# Editing a minibinder against a DUF4440 domain-containing protein

Target, a DUF4440 domain-containing protein: MKLKYLLVFAIFWACNEQTQNNKDQSLQQIIKADTDASKLATEIGFNNALLSVADSSFVKLGNGQLPIVGKTAFANSFDKDNDIKTITWQPINGEVAKSGELGYSWGDWQFKTQDTTYYGNYVTIWKKKTDGIWKMCLDGGNSTPNPKL

Starting binder: MDPFAQLRAKEEEVRALAKERGYEDEEEFEKFMQRQYEDFAALMKFNKQLGGGNPAEVQQATTEFLAQFQRETEELLAKQQ

Computed backbone of the complex, before any changes:
């Protein structure tokens, strides 16, 4: 009698652990993809880095502008040979769906000139494709005061 | 008003102030001016590419930049005293 209840609890525990492991792995993958994109942006430029990880459905949101809808439209929206390389960002946290194929990351960004640093926050939505690779499907953000004041 | 026209108007004011105070290091002054134009161009490019070029936000950024330019000018001119 008690043995069959222990077996039922063990099966339930194993299912919960697998679901939690999948979410944790996917979150780590999103955070790494986001971090790597920030590093790449200092090498090839901000918009070029986003383009390199963009899904075909990518949507770019900007304050005061209509959305840029689709990877092709985004590719045609900026000068690839004169892209900004002084924007950096750091993911702070994120969340992933239980199934592990959709999630977001958010964090802070900095834009530097010779004399001044500008600050803000962002959110980025990630989708895991059938080949297991995470692609960026939405990016947006806002400006803030200096967070250290 | 065109943000670069506002920058040029501020430049005229800054040059007049430097002349009035007898600031002598012309090389340092011209490097300072070049830096102001480079930084403003970078800020305008940032606002166009990342902020959508919203006129109110561009004007606010311009106003804040010009105020900082004025403060940095006062600091530069004070070093000669």
């Amino acid at each position: 009698m008690k043995l069959k209840y222990l077996l039922v609890f063990a099966i339930f525990w194993a299912c919960n652990e697998q679901t939690q492991n999948n979410k944790d792995q996917s979150l780590q993958q999103i955070i790494k993809a986001d971090t790597d994109a920030s590093k790449l942006a200092t090498e090839i430029g901000f918009n070029n880095a986003l383009l390199s990880v963009a899904d075909s459905s990518f949507v770019k949101l900007g304050n005061g502008q209509l959305p840029i809808v689709g990877k092709t439209a985004f590719a045609n929206s900026f000068d690839k040979d004169n892209d900004i390389k002084t924007i950096t960002w750091q993911p702070i946290n994120g969340e992933v769906a239980k199934s592990g194929e959709l999630g977001y990351s958010w964090g802070d960004w900095q834009f530097k000139t010779q004399d001044t640093t500008y600050y803000g926050n962002y959110v980025t939505i990630w989708k895991k494709k059938t080949d297991g690779i995470w692609k960026m499907c939405l990016d947006g953000g806002n400006s803030t005061p200096n967070p250290k004041l | 008003m065109d943000p670069f026209a506002q920058l040029r108007a501020k430049e005229e004011e800054v040059r007049a102030l430097a002349k009035e105070r007898g600031y002598e290091d012309e090389e340092e002054f011209e490097k300072f001016m070049q830096r102001q134009y480079e930084d403003f161009a970078a800020l305008m490019k940032f606002n166009k590419q990342l902020g959508g070029g919203n006129p109110a936000e561009v004007q606010q950024a311009t106003t804040e930049f010009l105020a900082q330019f004025q403060r940095e000018t006062e600091e530069l001119l004070a070093k000669q005293q």

All structures and binding outcomes described here were computed, and none was measured.

## 1. E72D

The first edit shortened Glu72, in the binder's third helix, to aspartate. The starting design had no reliable placement on the target, so Glu72 had no assignable partners. E72D was predicted to be harmless but brought no gain, and the start remained the current lead. Asp72 made no consistent contact, suggesting that a shorter acid offered nothing to anchor the binder.

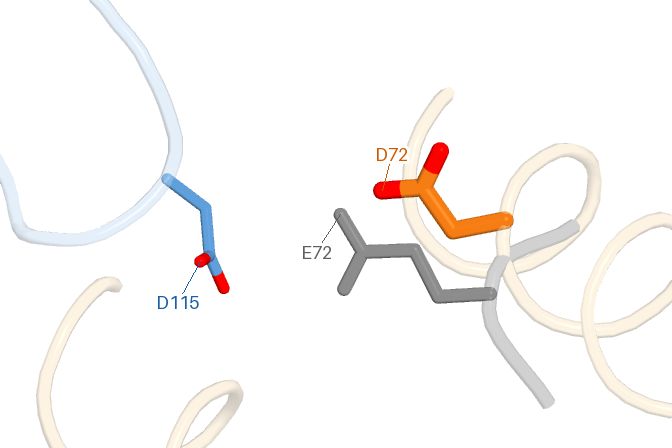
E72D is shown near target Asp115, with the old side chain in gray, the new one in orange and the target residue in blue. In every panel, a dashed line is a polar contact in that particular model; the text follows the consensus of the predictions, so the two can differ.

## 2. Q49Y

Binder Gln49, in helix 2 and also without assignable partners, became tyrosine. This edit was predicted to be harmful and was dropped. The mutant still lacked a dependable placement, so contacts could not explain the decline.

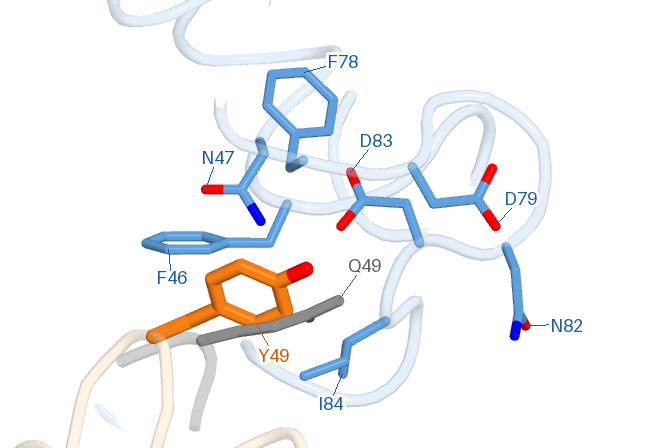
Q49Y is shown with target residues including Asn47, Phe78, Asn82 and Ile84.

## 3. L50V+N54G

In the binder loop between helices 2 and 3, Leu50 became valine and Asn54 became glycine. Neither original residue had contacts that could be trusted. The pair was predicted to be very helpful, and this mutant became the current lead.

The binder now took a defined position. Val50 rested against target Phe46 and Ile87 and made a backbone hydrogen bond to target Lys60, while Gly54 bonded backbone to backbone with target Asn63. The smaller valine may have fitted the hydrophobic patch better, and glycine may have allowed a turn that other residues find difficult. Neither edit could be credited alone.

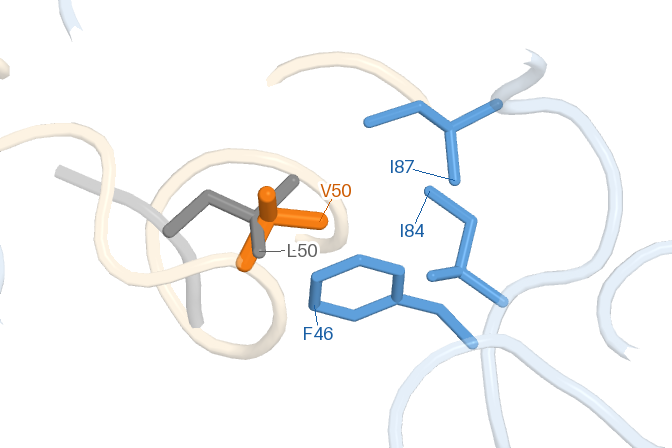
L50V is shown with target Phe46, Ile84 and Ile87.

## 4. F46L

The binder's own Phe46, in helix 2, lay against target Ile84, Trp109 and Phe111. Replacing it with leucine was predicted to be very harmful, so phenylalanine stayed. The mutant could no longer be placed reliably. Leucine is hydrophobic too, but it probably lacked the broad, flat face needed to meet the target's aromatic rings.

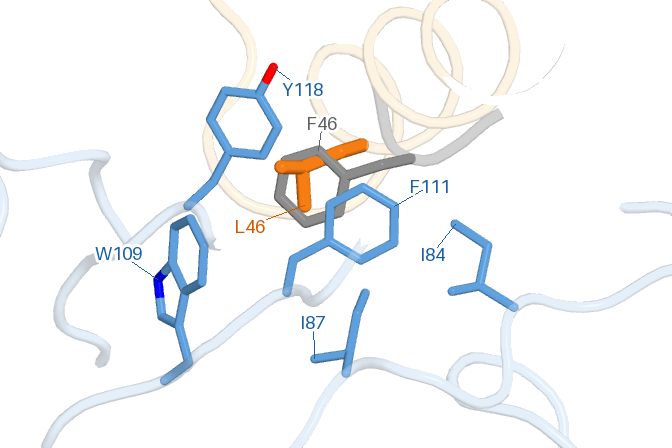
F46L is shown among target Ile84, Ile87, Trp109, Phe111 and Tyr118.

## 5. F46Y

Next, the same binder ring, nestled against target Ile84, Trp109 and Phe111, received a hydroxyl group. The prediction was again very harmful, and the edit was discarded.

Tyr46 kept those partners and added target Ile87. Elsewhere, binder Lys45 gained a hydrogen bond to the backbone of target Asn82, and binder Gln49 lost its packing with target Ile84. These contacts did not explain so large a decline, although burying a polar hydroxyl in a hydrophobic site may have been costly.

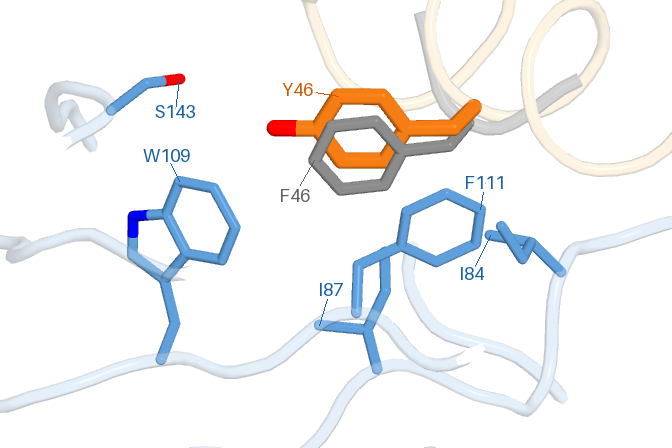
F46Y is shown with target Ile84, Ile87, Trp109, Phe111 and Ser143.

## 6. V50N+Q68R

This mutant altered binder Val50, which touched target Phe46, Ile87 and Lys60, and binder Gln68 in helix 3, which hydrogen-bonded to target Thr116. Together the edits were predicted to be harmful, and neither was kept.

Asn50 retained only target Phe46, while Arg68 leaned on target Thr116 and bonded to Tyr118. Binder Gln49 also lost its hydrogen bonds to target Asn47, Asn82 and Ile84. Losses around the loop may have outweighed the gains, but either edit could have been responsible.

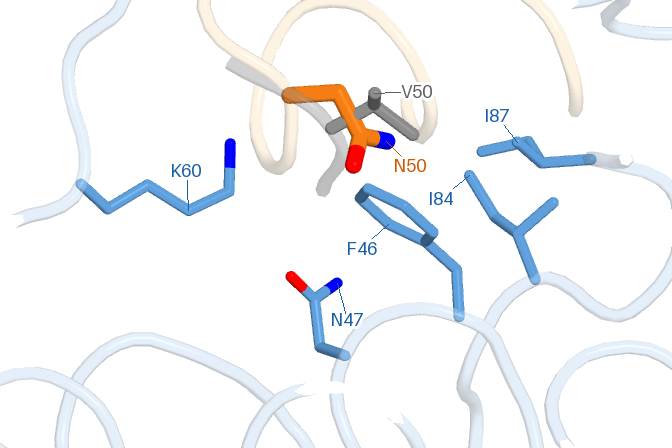
V50N is shown with target Phe46, Asn47, Lys60, Ile84 and Ile87.

## 7. A42L+V50N

The same replacement of Val50 was paired with leucine at binder Ala42, a helix 2 residue that only grazed target Phe111 and Thr113. The combination was predicted to be harmless, with no clear advantage, so the current lead stood.

Leu42 reached target Ile84, Phe111 and Thr113. Asn50 touched target Phe46 and Ile87 and hydrogen-bonded to Asn47, while binder Gln49 again lost its hydrogen bonds. The leucine's extra packing may have offset a cost near the loop.

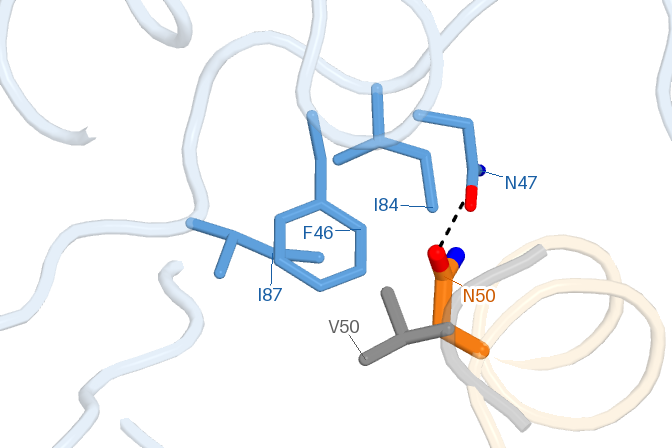
V50N is shown beside target Phe46, Asn47, Ile84 and Ile87.

## 8. D39K+G51Q

Binder Asp39, in helix 2, sat against target Thr113 and Gln114. It hydrogen-bonded to the Gln114 side chain and the backbones of Gln114 and Asp115, despite sharing Asp115's negative charge. Binder Gly51, in the loop, bonded to the backbone of target Asn63. Changing the two to lysine and glutamine was predicted to be harmful, leaving the current lead in place.

Lys39 formed a salt bridge with target Asp115 but gave up the aspartate's hydrogen bonds. Gln51 kept its backbone bond and added bonds to target Asn63 and Ser143, while binder Gly53 and Gln68 lost theirs to target Asn63 and Thr116, respectively. The new attractions apparently did not repay those losses.

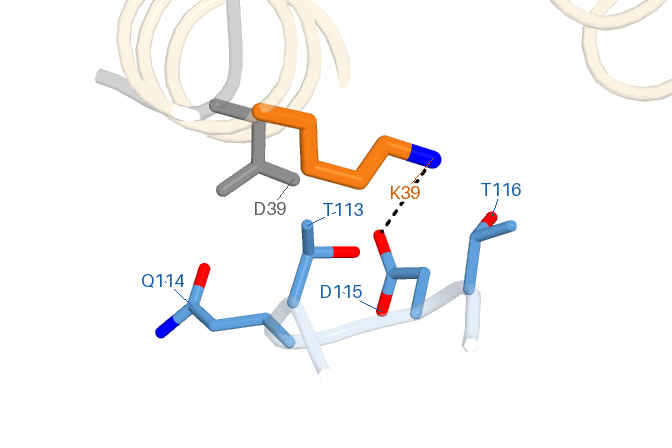
D39K is shown with target Thr113, Gln114, Asp115 and Thr116.

## 9. V50A+G54S

Binder Val50, on target Phe46 and Ile87, was trimmed to alanine, and binder Gly54, bonded to target Asn63, became serine. This mutant was set aside because the pair was predicted to be very harmful.

Ala50 touched only target Phe46. Ser54 lost the backbone bond and merely brushed target Asn63 and Gly64, and binder Glu57 came away from Asn63. A side chain at position 54 may have distorted the turn, although this mutant did not separate the two edits.

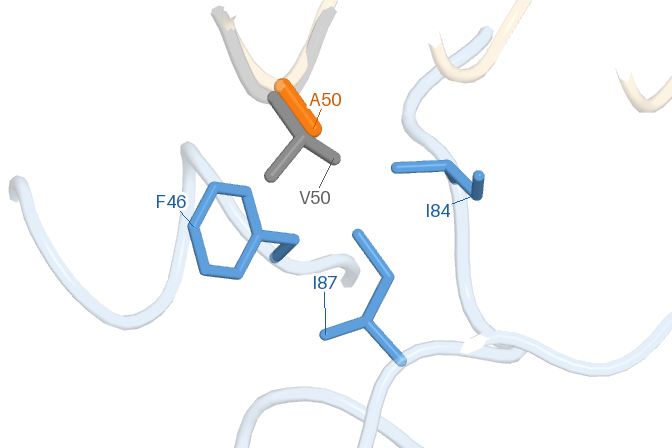
V50A is shown with target Phe46, Ile84 and Ile87.

## 10. K45I+V50W

Binder Lys45, in helix 2, hydrogen-bonded to target Asn82 and lay along Asn82 and Ile84. It became isoleucine, while Val50, on the hydrophobic patch, became tryptophan. The predicted effect was very harmful, and both edits were rejected. No trustworthy arrangement remained. Tryptophan may have been too bulky, and isoleucine could not supply lysine's side-chain hydrogen bond.

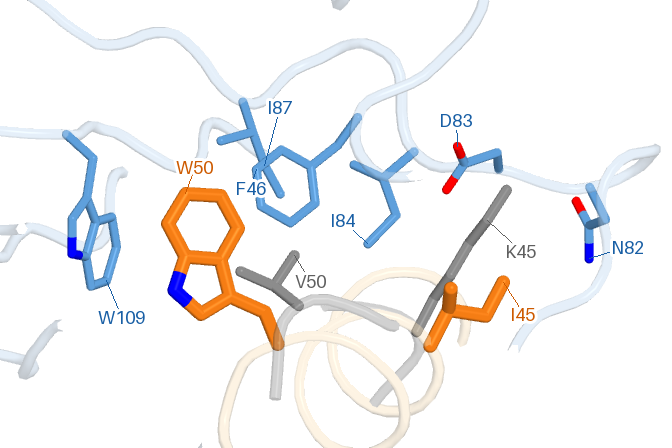
K45I+V50W is shown with target residues including Phe46, Asn82, Ile84 and Ile87.

## 11. D39H+A42F

Histidine replaced binder Asp39, the partner of target Thr113 through Asp115, and phenylalanine replaced binder Ala42, which skimmed target Phe111 and Thr113. These edits were predicted to be very harmful and were not carried forward. With the binder's placement now uncertain, crowding by the rings and loss of the aspartate's bonds were only plausible explanations.

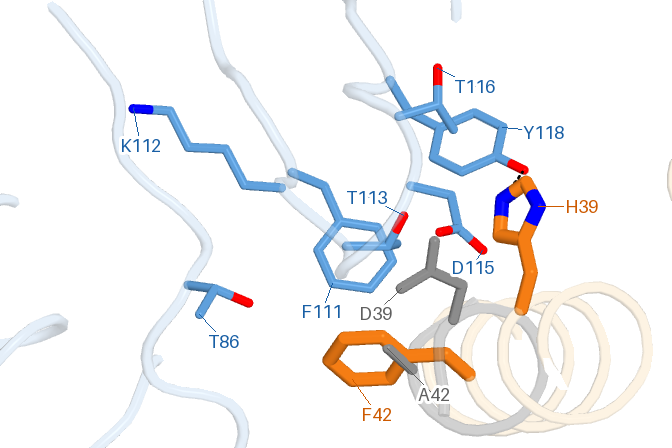
D39H+A42F is shown with target residues including Phe111, Thr113, Asp115 and Tyr118.

## 12. R35Q+G51Q

Binder Arg35, in helix 2, rested on target Gln114 and Asp115 and formed a salt bridge with the latter. It was changed to glutamine, as was binder Gly51, a backbone partner of target Asn63. The pair was predicted to be very harmful, so the current lead held. The mutant had no dependable position on the target. Removing the positive charge beside Asp115 was a likely contributor, though G51Q may have shared the blame.

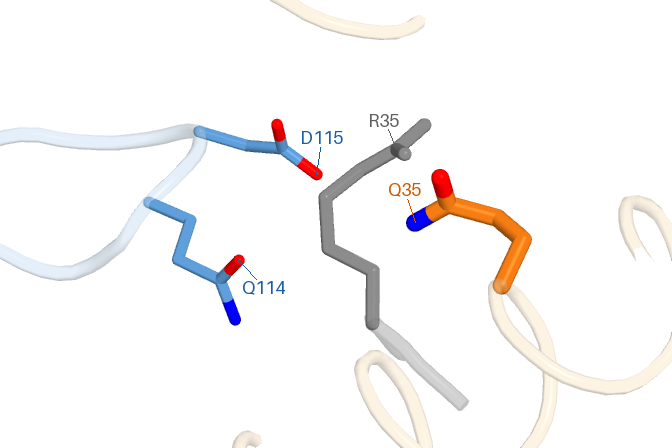
R35Q is shown near target Gln114 and Asp115, with the mutant laid onto the earlier design's pose.

## 13. E72Q

In the current lead, binder Glu72 held its negative charge close to target Asp115. Swapping it for glutamine was predicted to be helpful, and this mutant became the current lead.

Gln72 made only glancing contact with Asp115, so the benefit probably came from relieving repulsion. The earlier E72D had kept the charge, though it was also made in a binder with no settled placement.

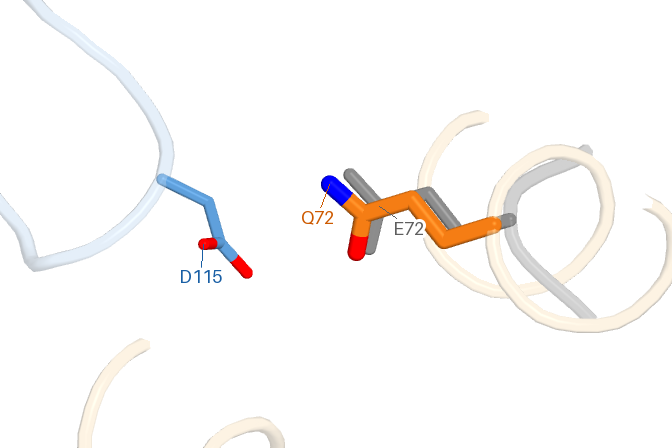
E72Q is shown beside target Asp115.

## 14. E38D+D39V

Binder Glu38, in helix 2, hydrogen-bonded to target Gln114, and its neighbor Asp39 bonded to target Thr113, Gln114 and Asp115. Converting them to aspartate and valine was predicted to be very harmful, and neither edit was retained.

Asp38 scarcely reached target Gln114. Val39 still touched target Thr113 and Gln114 but formed no hydrogen bonds. This target loop seemed to need polar partners of suitable length, even at the price of a nearby like charge.

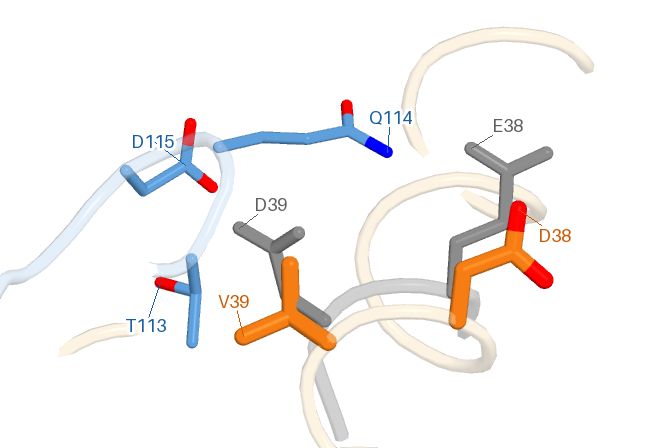
E38D+D39V is shown with target Thr113, Gln114 and Asp115.

## 15. Q49R+F65S

Binder Gln49 bonded through its backbone to target Asn47, hydrogen-bonded to the backbones of target Asn82 and Ile84, and lay against Ile84. Binder Phe65, in helix 3, lightly touched target Tyr118. Arginine and serine in their places were predicted to be very harmful, and the current lead was unchanged.

The mutant could not be positioned with confidence. Arginine may have fitted poorly, or losing the phenylalanine may have loosened the binder's own fold.

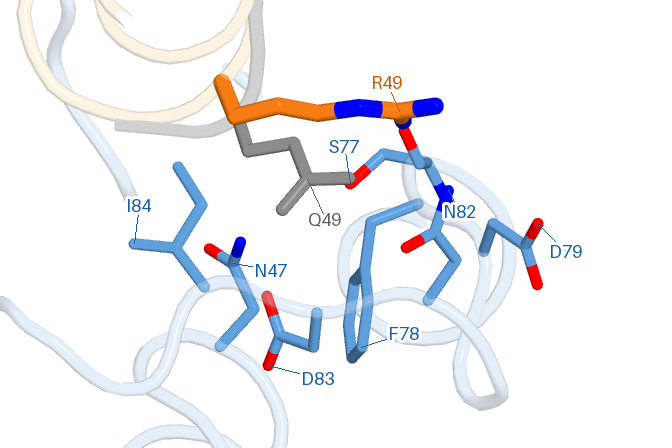
Q49R is shown with target residues including Asn47, Phe78, Asn82 and Ile84.

## 16. N47K+V50A

Binder Asn47, in helix 2, hardly contacted target Gln65. It became lysine, while binder Val50, still touching target Phe46, Ile87 and Lys60, became alanine. This pairing was predicted to be helpful, making the mutant the current lead.

The backbones of binder Lys47 and Gly53 now hydrogen-bonded to target Gln65. Ala50 kept only target Phe46, but binder Phe46 exchanged target Ile84 for Ile87, and binder Gln49 gained target Phe78. Some contacts with target Asn82 were lost. The gain may have come from this resettling, with neither edit isolated. Alanine's acceptance here also pointed to G54S as the likelier problem in mutant 9.

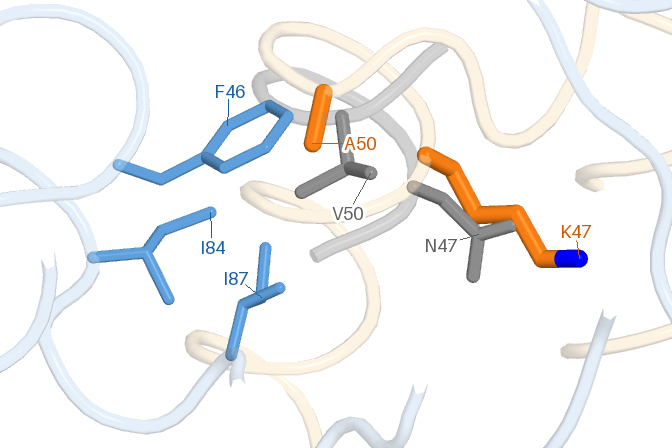
N47K+V50A is shown with target Phe46, Ile84 and Ile87.

## 17. G53A

Binder Gly53, in the loop, made a backbone hydrogen bond to target Gln65. Adding a methyl group to give alanine was predicted to be harmful, so glycine stayed.

Ala53 kept that bond, but binder Lys47 and Gly51 lost theirs to target Gln65 and Asn63, and binder Gln49 left target Phe78. Packing on target Asn82 and Ile84 returned, apparently without compensating. Alanine probably restricted the loop's shape enough to disturb its neighbors.

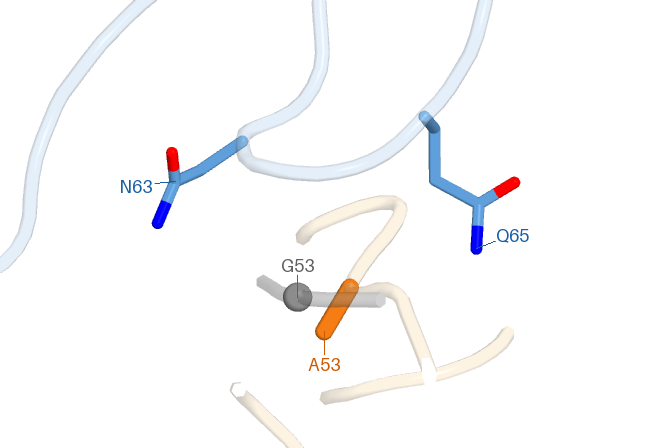
G53A is shown with target Asn63 and Gln65.

## What the predictions favored

The best design overall was mutant 16, which carried N47K+V50A+N54G+E72Q and was predicted to bind far better than the start.

Final binder: MDPFAQLRAKEEEVRALAKERGYEDEEEFEKFMQRQYEDFAALMKFKKQAGGGGPAEVQQATTEFLAQFQRQTEELLAKQQ

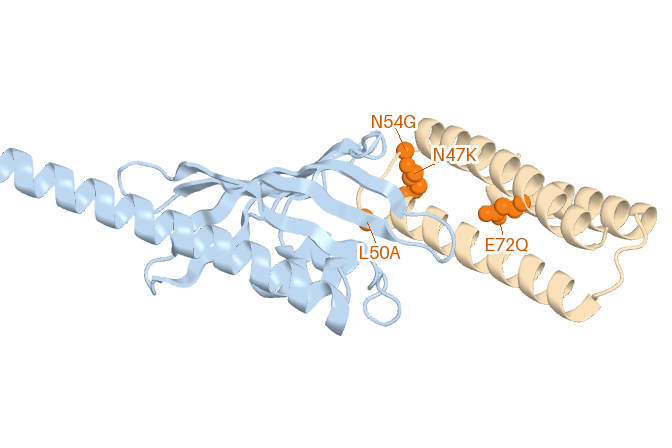
The final complex is shown with the target in pale blue, the binder in pale orange and the side chains that differ from the start as orange spheres.

At the hydrophobic center, the predictions favored phenylalanine at binder position 46, against target Ile87, Trp109 and Phe111, with neither leucine nor tyrosine able to substitute. The leading designs had a small nonpolar residue at position 50. Glycines at 51, 53 and 54 appeared to let the loop backbone meet target Asn63 and Gln65, though only position 53 was tested alone.

Along target Thr113 to Thr116, the favored binder partners were polar: Arg35 for a salt bridge, and Glu38, Asp39 and Gln68 for hydrogen bonds. Neutral glutamine was preferred to glutamate at position 72, near target Asp115. On the evidence of paired edits, the predictions disfavored a bulky ring at 50, replacing binder Lys45 or Gln49, and giving up Asp39's hydrogen bonds, even for a salt bridge.